# Mutating a minibinder against an Elizabethkingia DUF3168 protein

The surface covered by the binder in this study comprised several β-strands, one side of a helix and a connecting loop, with hydrophobic side chains set among polar ones. It belonged to a DUF3168 domain-containing protein from Elizabethkingia, of which the sequence used may be a single domain.

Target sequence: MNSQQLNSVTYKILNKSSELVTTLGGSIYKGNFRPTDSLKDDICVNVLALTDRSPQIGIANINIYVADQKQTIYGKENNVPNYSRLSQLSDLVEKALNDGLTDPEFENIGFSILENRDFQNEGNTRPEHYQNIRVQYIIT

Starting 66-residue minibinder: MTELEKLAAAFYLMAFENGEKGLSIYDGETAKLKYAKGKKEIVSYEEFKKRMEKYLKEKEEREKKQ

Structure prediction before any mutation:
Amino acid sequence: MNSQQLNSVTYKILNKSSELVTTLGGSIYKGNFRPTDSLKDDICVNVLALTDRSPQIGIANINIYVADQKQTIYGKENNVPNYSRLSQLSDLVEKALNDGLTDPEFENIGFSILENRDFQNEGNTRPEHYQNIRVQYIIT
Amino acid sequence: MTELEKLAAAFYLMAFENGEKGLSIYDGETAKLKYAKGKKEIVSYEEFKKRMEKYLKEKEEREKKQ
């Protein structure tokens, strides 16, 4: 398996979750093709590394982009992370990965979540944060 | 490969040898160990490491006897 094929596996697993797709509202992208002016909550999937010997070991990021909320603090409006929505979508991604554990299409593919935390996204025109879910693949 | 990546791979391989699919989720302090059959266990990183290192050592010894 190559990195493009693994990226497509991740894309397919996420898109099989109708609840995730409906709740997200935006698009799931393979790689860095999300527009910097997107006003939608989107997901990007990007495989960072994949070994060439069986069992293959792969590393990928699943990034969930969510608009900030406006909050008034001492009479001034601030942009703050939408932790509730970041958490909701993160749980749906985890559920989609868990469903992949029992899916015979992915019988030879294992998943582990190594990291799950949020960051400010400075590269988009919309004030937003993203949840980074770092996944390790084991492919037998 | 980082230590965490090695331990997560070890957990998958150990479960696979027992006829199961396993998933580990690390949150910075603990590892949640899940099986496709729904069994879940939360352990400290130290306990996770101890168990996986034991498995890897026993696996190596078995392979040397073959």

All structures and outcomes described here were computer predictions, and none was measured in a laboratory. Each variant was made from the current lead and compared with it. The first lead was the starting design, which could not be placed reliably on the target.

## 1. Y26N

Binder Y26, in the first strand, had no assignable contacts because the starting pose was uncertain. With asparagine there, the design ranked about the same. Its placement remained unresolved, and the mutation was not kept.

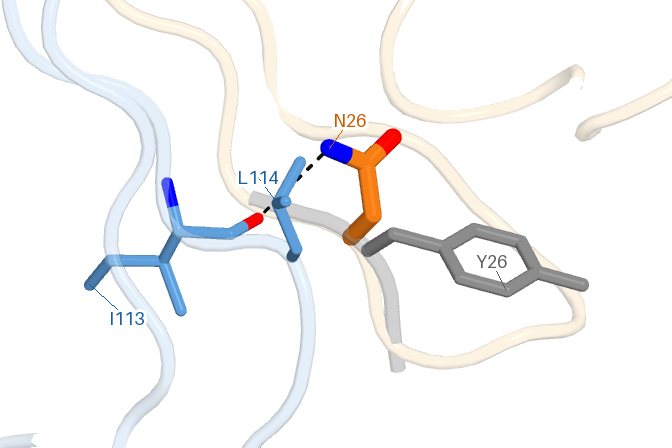
Y26N is shown near target I113 and L114, with the old side chain in gray, the new one in orange and target residues in blue. Only one of the repeated predictions is pictured each time, with dashes for its possible hydrogen bonds; only those that persist from model to model count as bonds in the text.

## 2. M1L

Leucine replaced the binder's N-terminal methionine, which likewise had no known partners. The variant came out level in the prediction. Exchanging one hydrophobic side chain for another did not settle the pose, and M1 stayed.

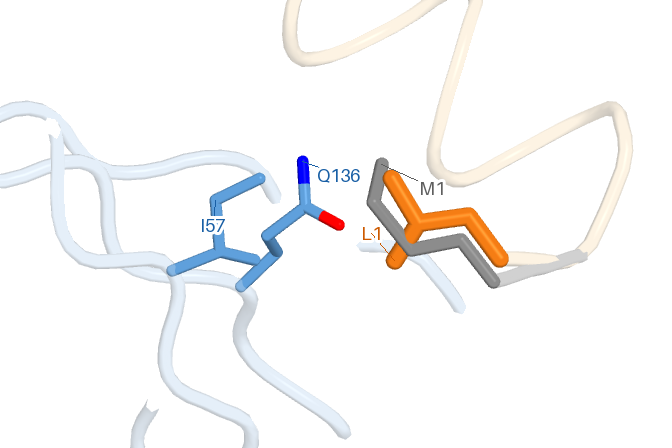
M1L is shown with target I57 and Q136.

## 3. L23H

Binder L23, a first-strand residue with undefined contacts, became histidine. This variant ranked worse and was dropped. A polar ring may have suited the position less than an aliphatic chain, although there was no dependable pose to support that reading.

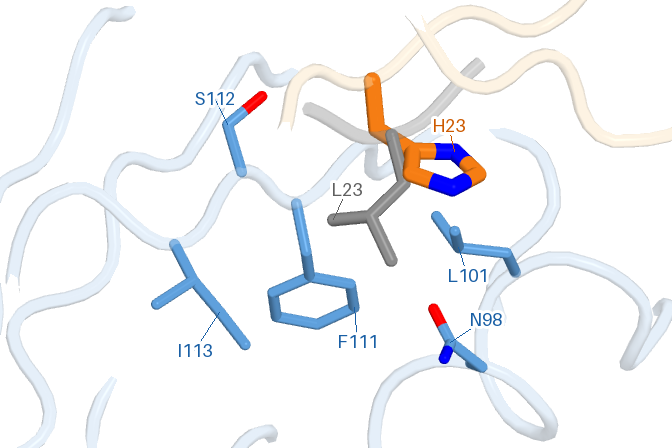
L23H is shown with target N98, L101 and F111.

## 4. L23Y

The same leucine was next changed to tyrosine. The design came out behind in the prediction, again with no reliable placement, and was discarded. Together with histidine, this suggested that rigid rings fitted position 23 poorly.

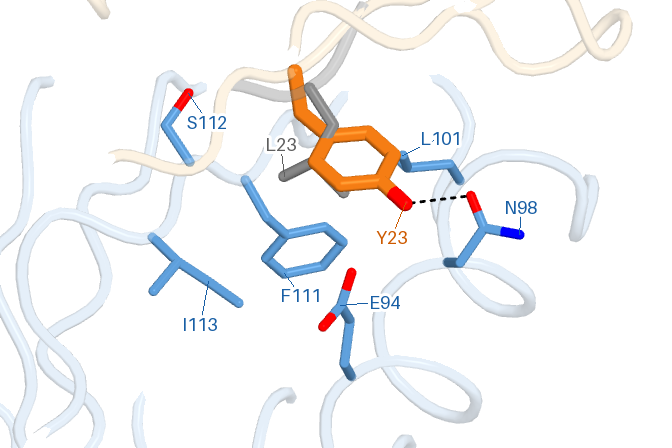
L23Y appears beside target E94, N98, L101 and F111.

## 5. F16M

Methionine replaced binder F16, in the first helix, whose partners were also unknown. The mutation was expected to hurt, so phenylalanine was retained. The pose stayed uncertain, leaving no contacts to explain the result.

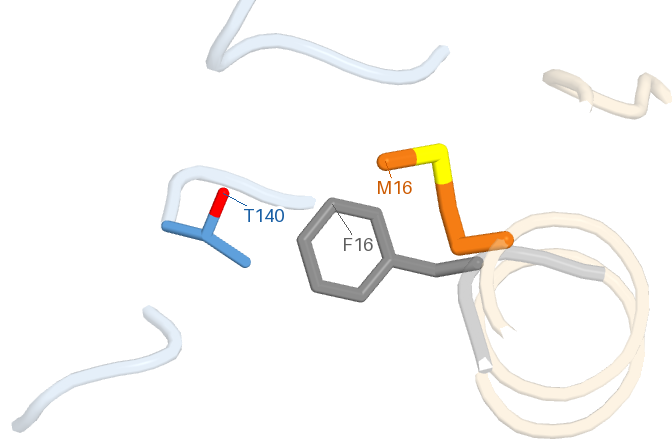
F16M is shown with target T140.

## 6. E5S+L23M

Binder E5 in the first helix became serine, and L23 became methionine; neither had defined contacts beforehand. The pair ranked better and became the current lead.

The binder now took a definite position. S5 hydrogen-bonded to target Q136, including through a backbone group, while M23 rested against target N98, L101 and F111. Flexible, unbranched methionine may have adapted well to this largely hydrophobic patch, but the gain could not be assigned to either mutation alone.

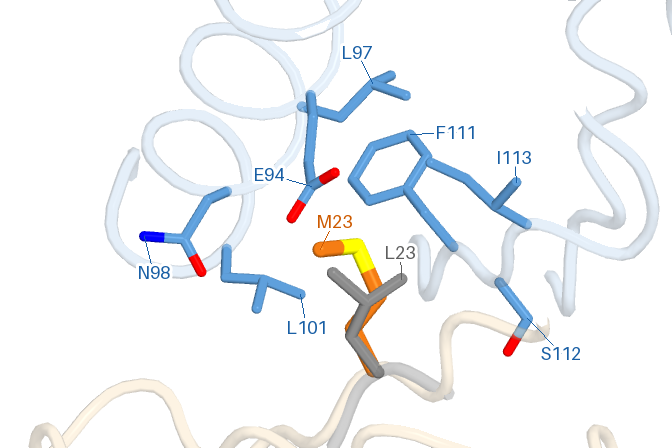
L23M is shown among target L97, N98, L101 and F111.

## 7. G22K

Binder G22, in the first strand, only grazed target L101 and F111 before it was changed to lysine. The variant ranked far worse and was rejected. It no longer had a reliable pose, perhaps because the strand needed glycine's small size or backbone freedom to lie against the target.

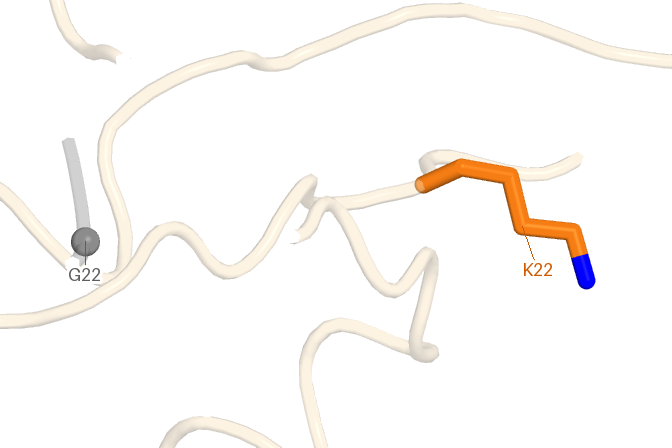
G22K is overlaid on the earlier design's pose, with no target residue near enough to draw.

## 8. Y12R

Arginine replaced binder Y12, which reached from the first helix to lie on target G110 and I138. The prediction put this variant far behind, and tyrosine stayed. The binder's placement became uncertain. A flat ring can cover the backbone exposed at a glycine while meeting a nearby isoleucine, a role that flexible, charged arginine probably could not fill.

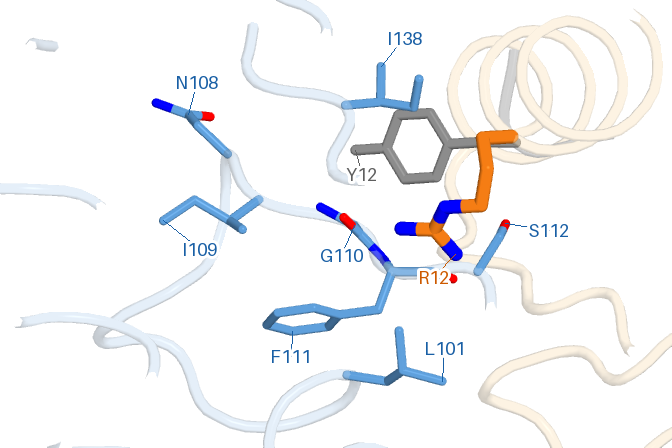
Y12R is shown with target I109, G110, F111 and I138.

## 9. G22D+I25L

Two first-strand binder residues changed together: G22, which brushed target L101 and F111, and I25, which sat against target E94 and I113. The combination was expected to hurt greatly and was not kept.

No dependable pose remained. Losing glycine may have been enough, as G22K suggested, but leucine also lacks the β-branching that suits isoleucine to strands. The two effects could not be separated.

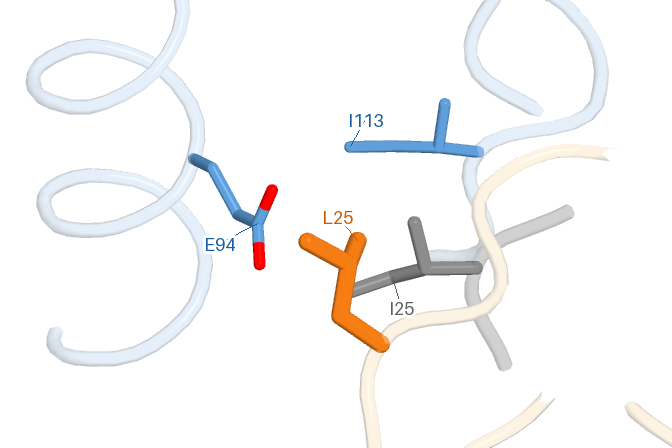
I25L is overlaid on the earlier design's pose beside target E94 and I113.

## 10. K65N

Binder K65, near the C-terminus and without lasting target contact, became asparagine. The ranking was essentially unchanged, and the current lead stood. N65 also stayed clear of the interface. Elsewhere, a backbone hydrogen bond between binder S24 and target S112 disappeared at no evident cost.

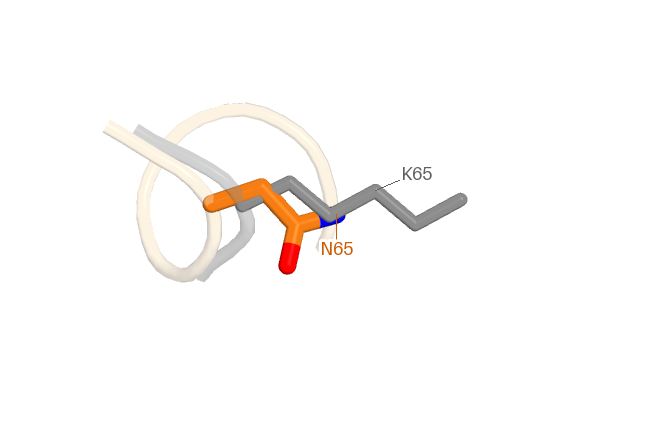
K65N is shown with no target residue within drawing range.

## 11. K21R

Binder K21, in the loop before the first strand, leaned on target L101 and hydrogen-bonded to the backbone of target F106 and I109. Arginine in its place came out ahead in the prediction and was carried forward.

R21 bonded to the backbone of target L101, F106, E107 and I109, and lay against L101 and E107. Its broad guanidinium group can donate hydrogen bonds to several carbonyls at once, which likely suited this target loop. The backbone bond between binder S24 and target S112 was lost here too.

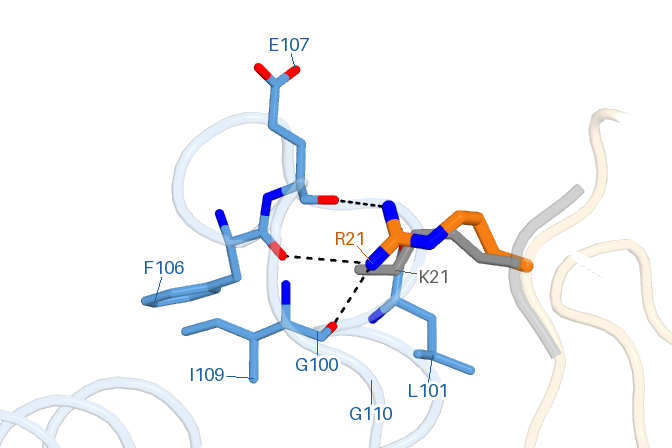
K21R is shown with target L101, F106, E107 and I109.

## 12. L4Y

Tyrosine was substituted for binder L4, a first-helix residue touching target L114. The design ranked far worse, so leucine remained.

Y4 still met L114. Binder R21 gained a bond to the backbone of target D103 and binder A36 reached target L101, but binder A9 lost contact with target I138. The larger ring may have shifted the helix, at a cost the added contacts did not repay.

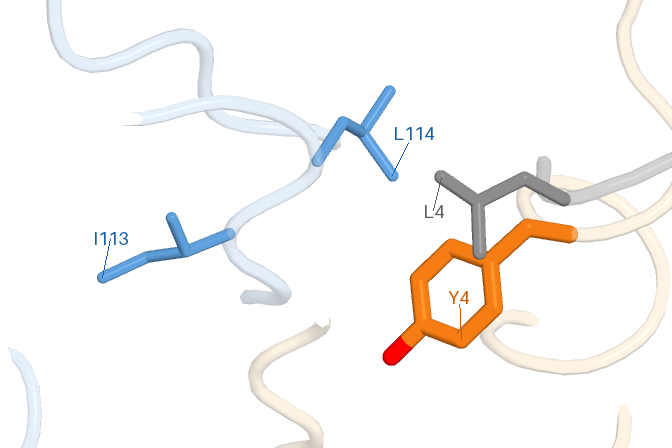
L4Y appears next to target I113 and L114.

## 13. M23A

Binder M23, which lay against target N98 and F111 in the current lead, was shortened to alanine. This variant fell far behind in the prediction and was set aside. It could not be placed reliably, suggesting that a methyl group was too short to anchor the strand on this patch.

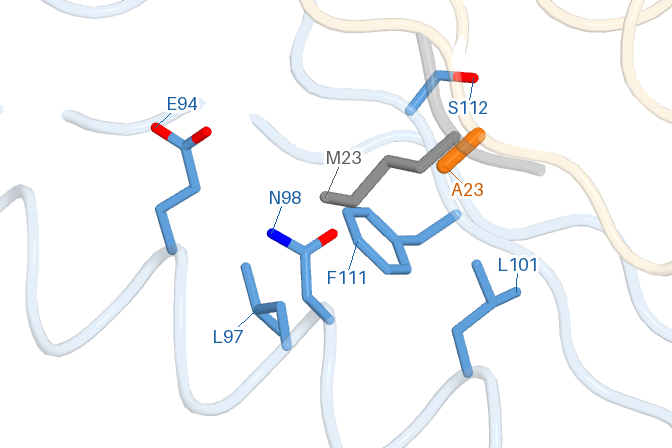
M23A is shown with target L97, N98, L101 and F111.

## 14. S24A

Binder S24, in the first strand, hydrogen-bonded to target S112 and paired its backbone with that of target I113. With alanine there, the design ranked far better and became the current lead.

A24 kept the backbone pairing and gave up the bond to S112, so the contacts alone did not explain the gain. Possibly the serine hydroxyl cost more to remove from water than its bond returned, or alanine let the strands settle together more comfortably.

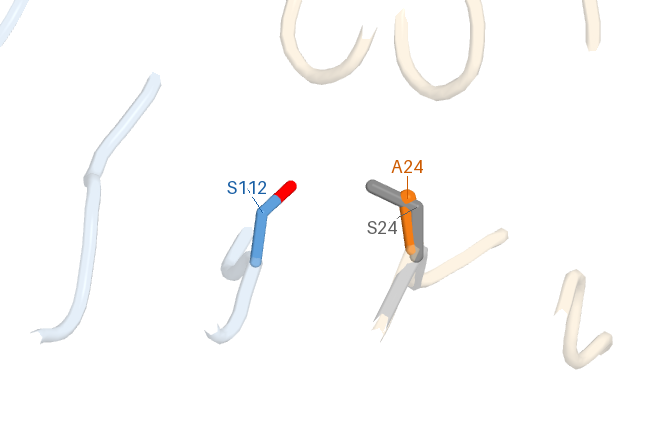
S24A is shown with target S112.

## 15. M23Q

Glutamine replaced binder M23, still in contact with target N98 and F111. The mutation was expected to hurt severely and was rejected. The pose became uncertain. Because glutamine is about as long as methionine, the position probably required hydrophobic character as well as reach.

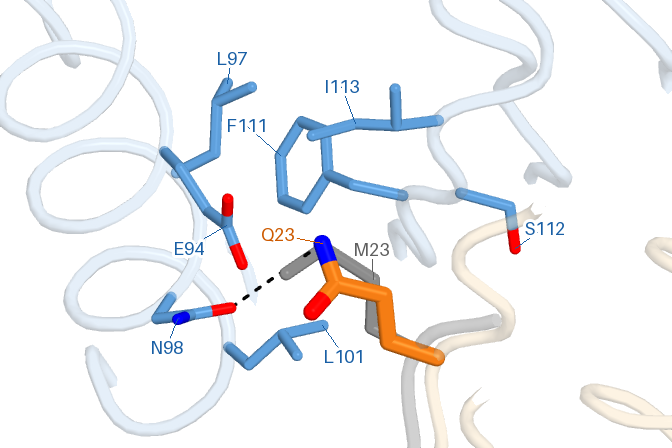
M23Q appears among target L97, N98, L101 and F111.

## 16. E17D

Binder E17, in the first helix, made no persistent target contact and was shortened to aspartate. The variant came out neither ahead nor behind and was not adopted. D17 also had no steady partner, consistent with a conservative change outside the interface.

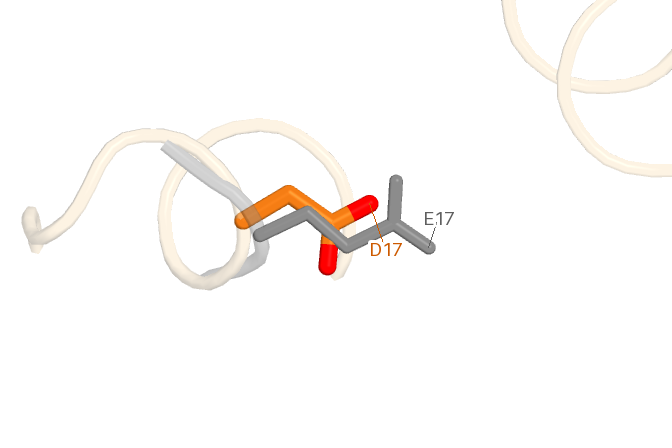
E17D is shown with no target residue close enough to include.

## 17. L4K

Binder L4, resting on target L114, was changed this time to lysine. The design ranked about the same, and L4 was retained. K4 made only glancing contact with L114. Close packing here therefore seemed dispensable, and the earlier penalty for tyrosine more likely reflected its rigid bulk.

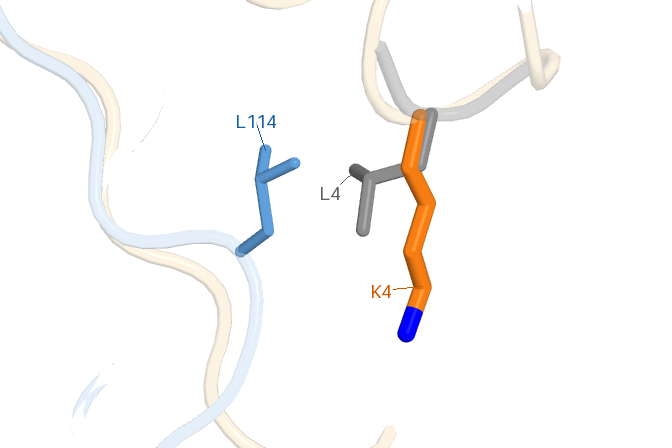
L4K is shown beside target L114.

## 18. S5E+A9M

In the binder's first helix, S5, hydrogen-bonded to target Q136, reverted to glutamate, while A9, touching target I138, became methionine. The pair was expected to make little difference and was not carried forward.

E5 kept a backbone hydrogen bond to Q136 and lay against target I59, L114 and Q136, while M9 reached target I57 and I138. Broader contact thus brought no predicted benefit. Serine appeared unnecessary in this combination, although opposing effects of the mutations could have cancelled.

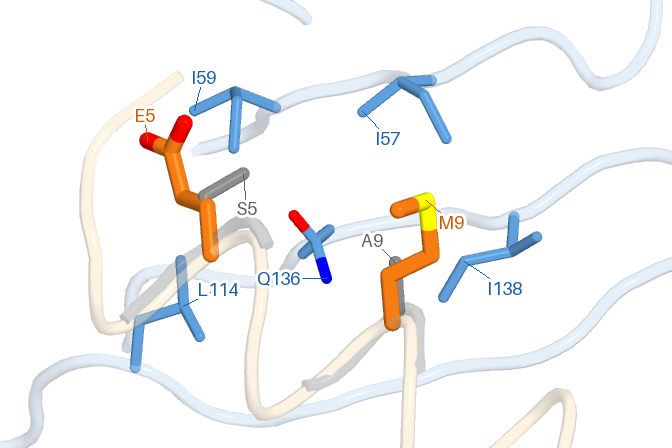
S5E+A9M is shown with target I57, I59, L114, Q136 and I138.

## 19. M23N+A24S

Binder M23, against target N98 and F111, became asparagine, and A24, backbone-paired with target I113, reverted to serine. The variant came out far behind in the prediction and was discarded.

N23 touched target L101 and F111, and S24 kept the pairing while regaining its bonds to target S112. Binder L13 met target P55, and binder R21 added bonds to the backbone of target G100 and F106, but binder K34 lost its salt bridge with target E94. Both mutations plausibly contributed, since one made position 23 polar and the other undid a large gain.

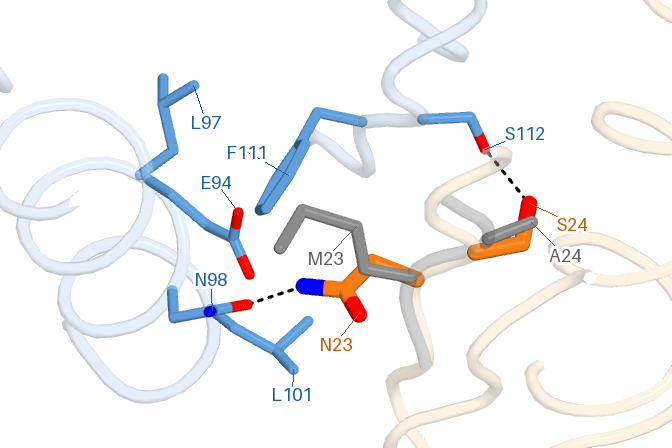
M23N+A24S is shown with target N98, L101, F111 and S112.

## The final design

The best design was variant 14, carrying E5S+K21R+L23M+S24A. It ranked far better than the start and had a confidently predicted interface.

Final sequence: MTELSKLAAAFYLMAFENGERGMAIYDGETAKLKYAKGKKEIVSYEEFKKRMEKYLKEKEEREKKQ

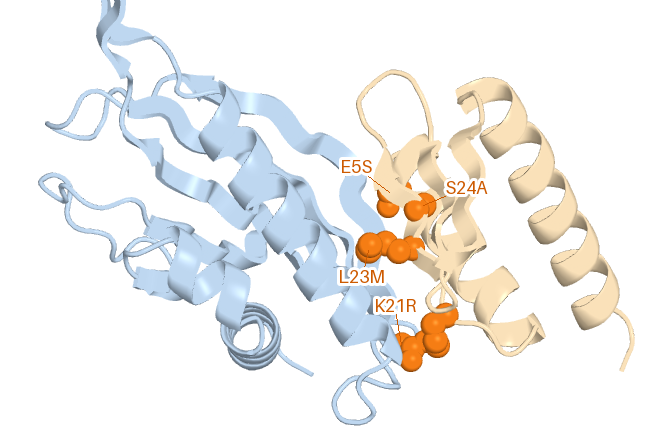
The whole final complex is shown with the target in pale blue, the binder in pale orange and side chains that differ from the start as orange spheres.

## What the predictions favored

The modelled interface centred on the binder's first strand, where A24 and Y26 made backbone hydrogen bonds with the backbone of target I113. The predictions favored alanine over serine at binder position 24, and a long, flexible, hydrophobic methionine at 23 against target N98 and F111. Beside these were binder G22 and I25, the latter lying on target E94 and I113. Arginine was preferred to lysine at binder position 21, where it bonded to the backbone of target L101, E107 and I109.

On the binder's first helix, aromatic Y12 covered target G110 and I138, A9 also met I138, and S5 bonded to target Q136. Binder M1, L4 and A36 touched target I57, L114 and L101, respectively. Binder K32 and K34 formed salt bridges with target E94, though neither was tested by mutation.

The predictions disfavored rings, short side chains and polar amides at binder position 23, a charged replacement for G22, arginine at 12 and tyrosine at 4. Extra contacts alone did not reliably improve a design; side chains whose size and polarity matched the local surface appeared to matter more.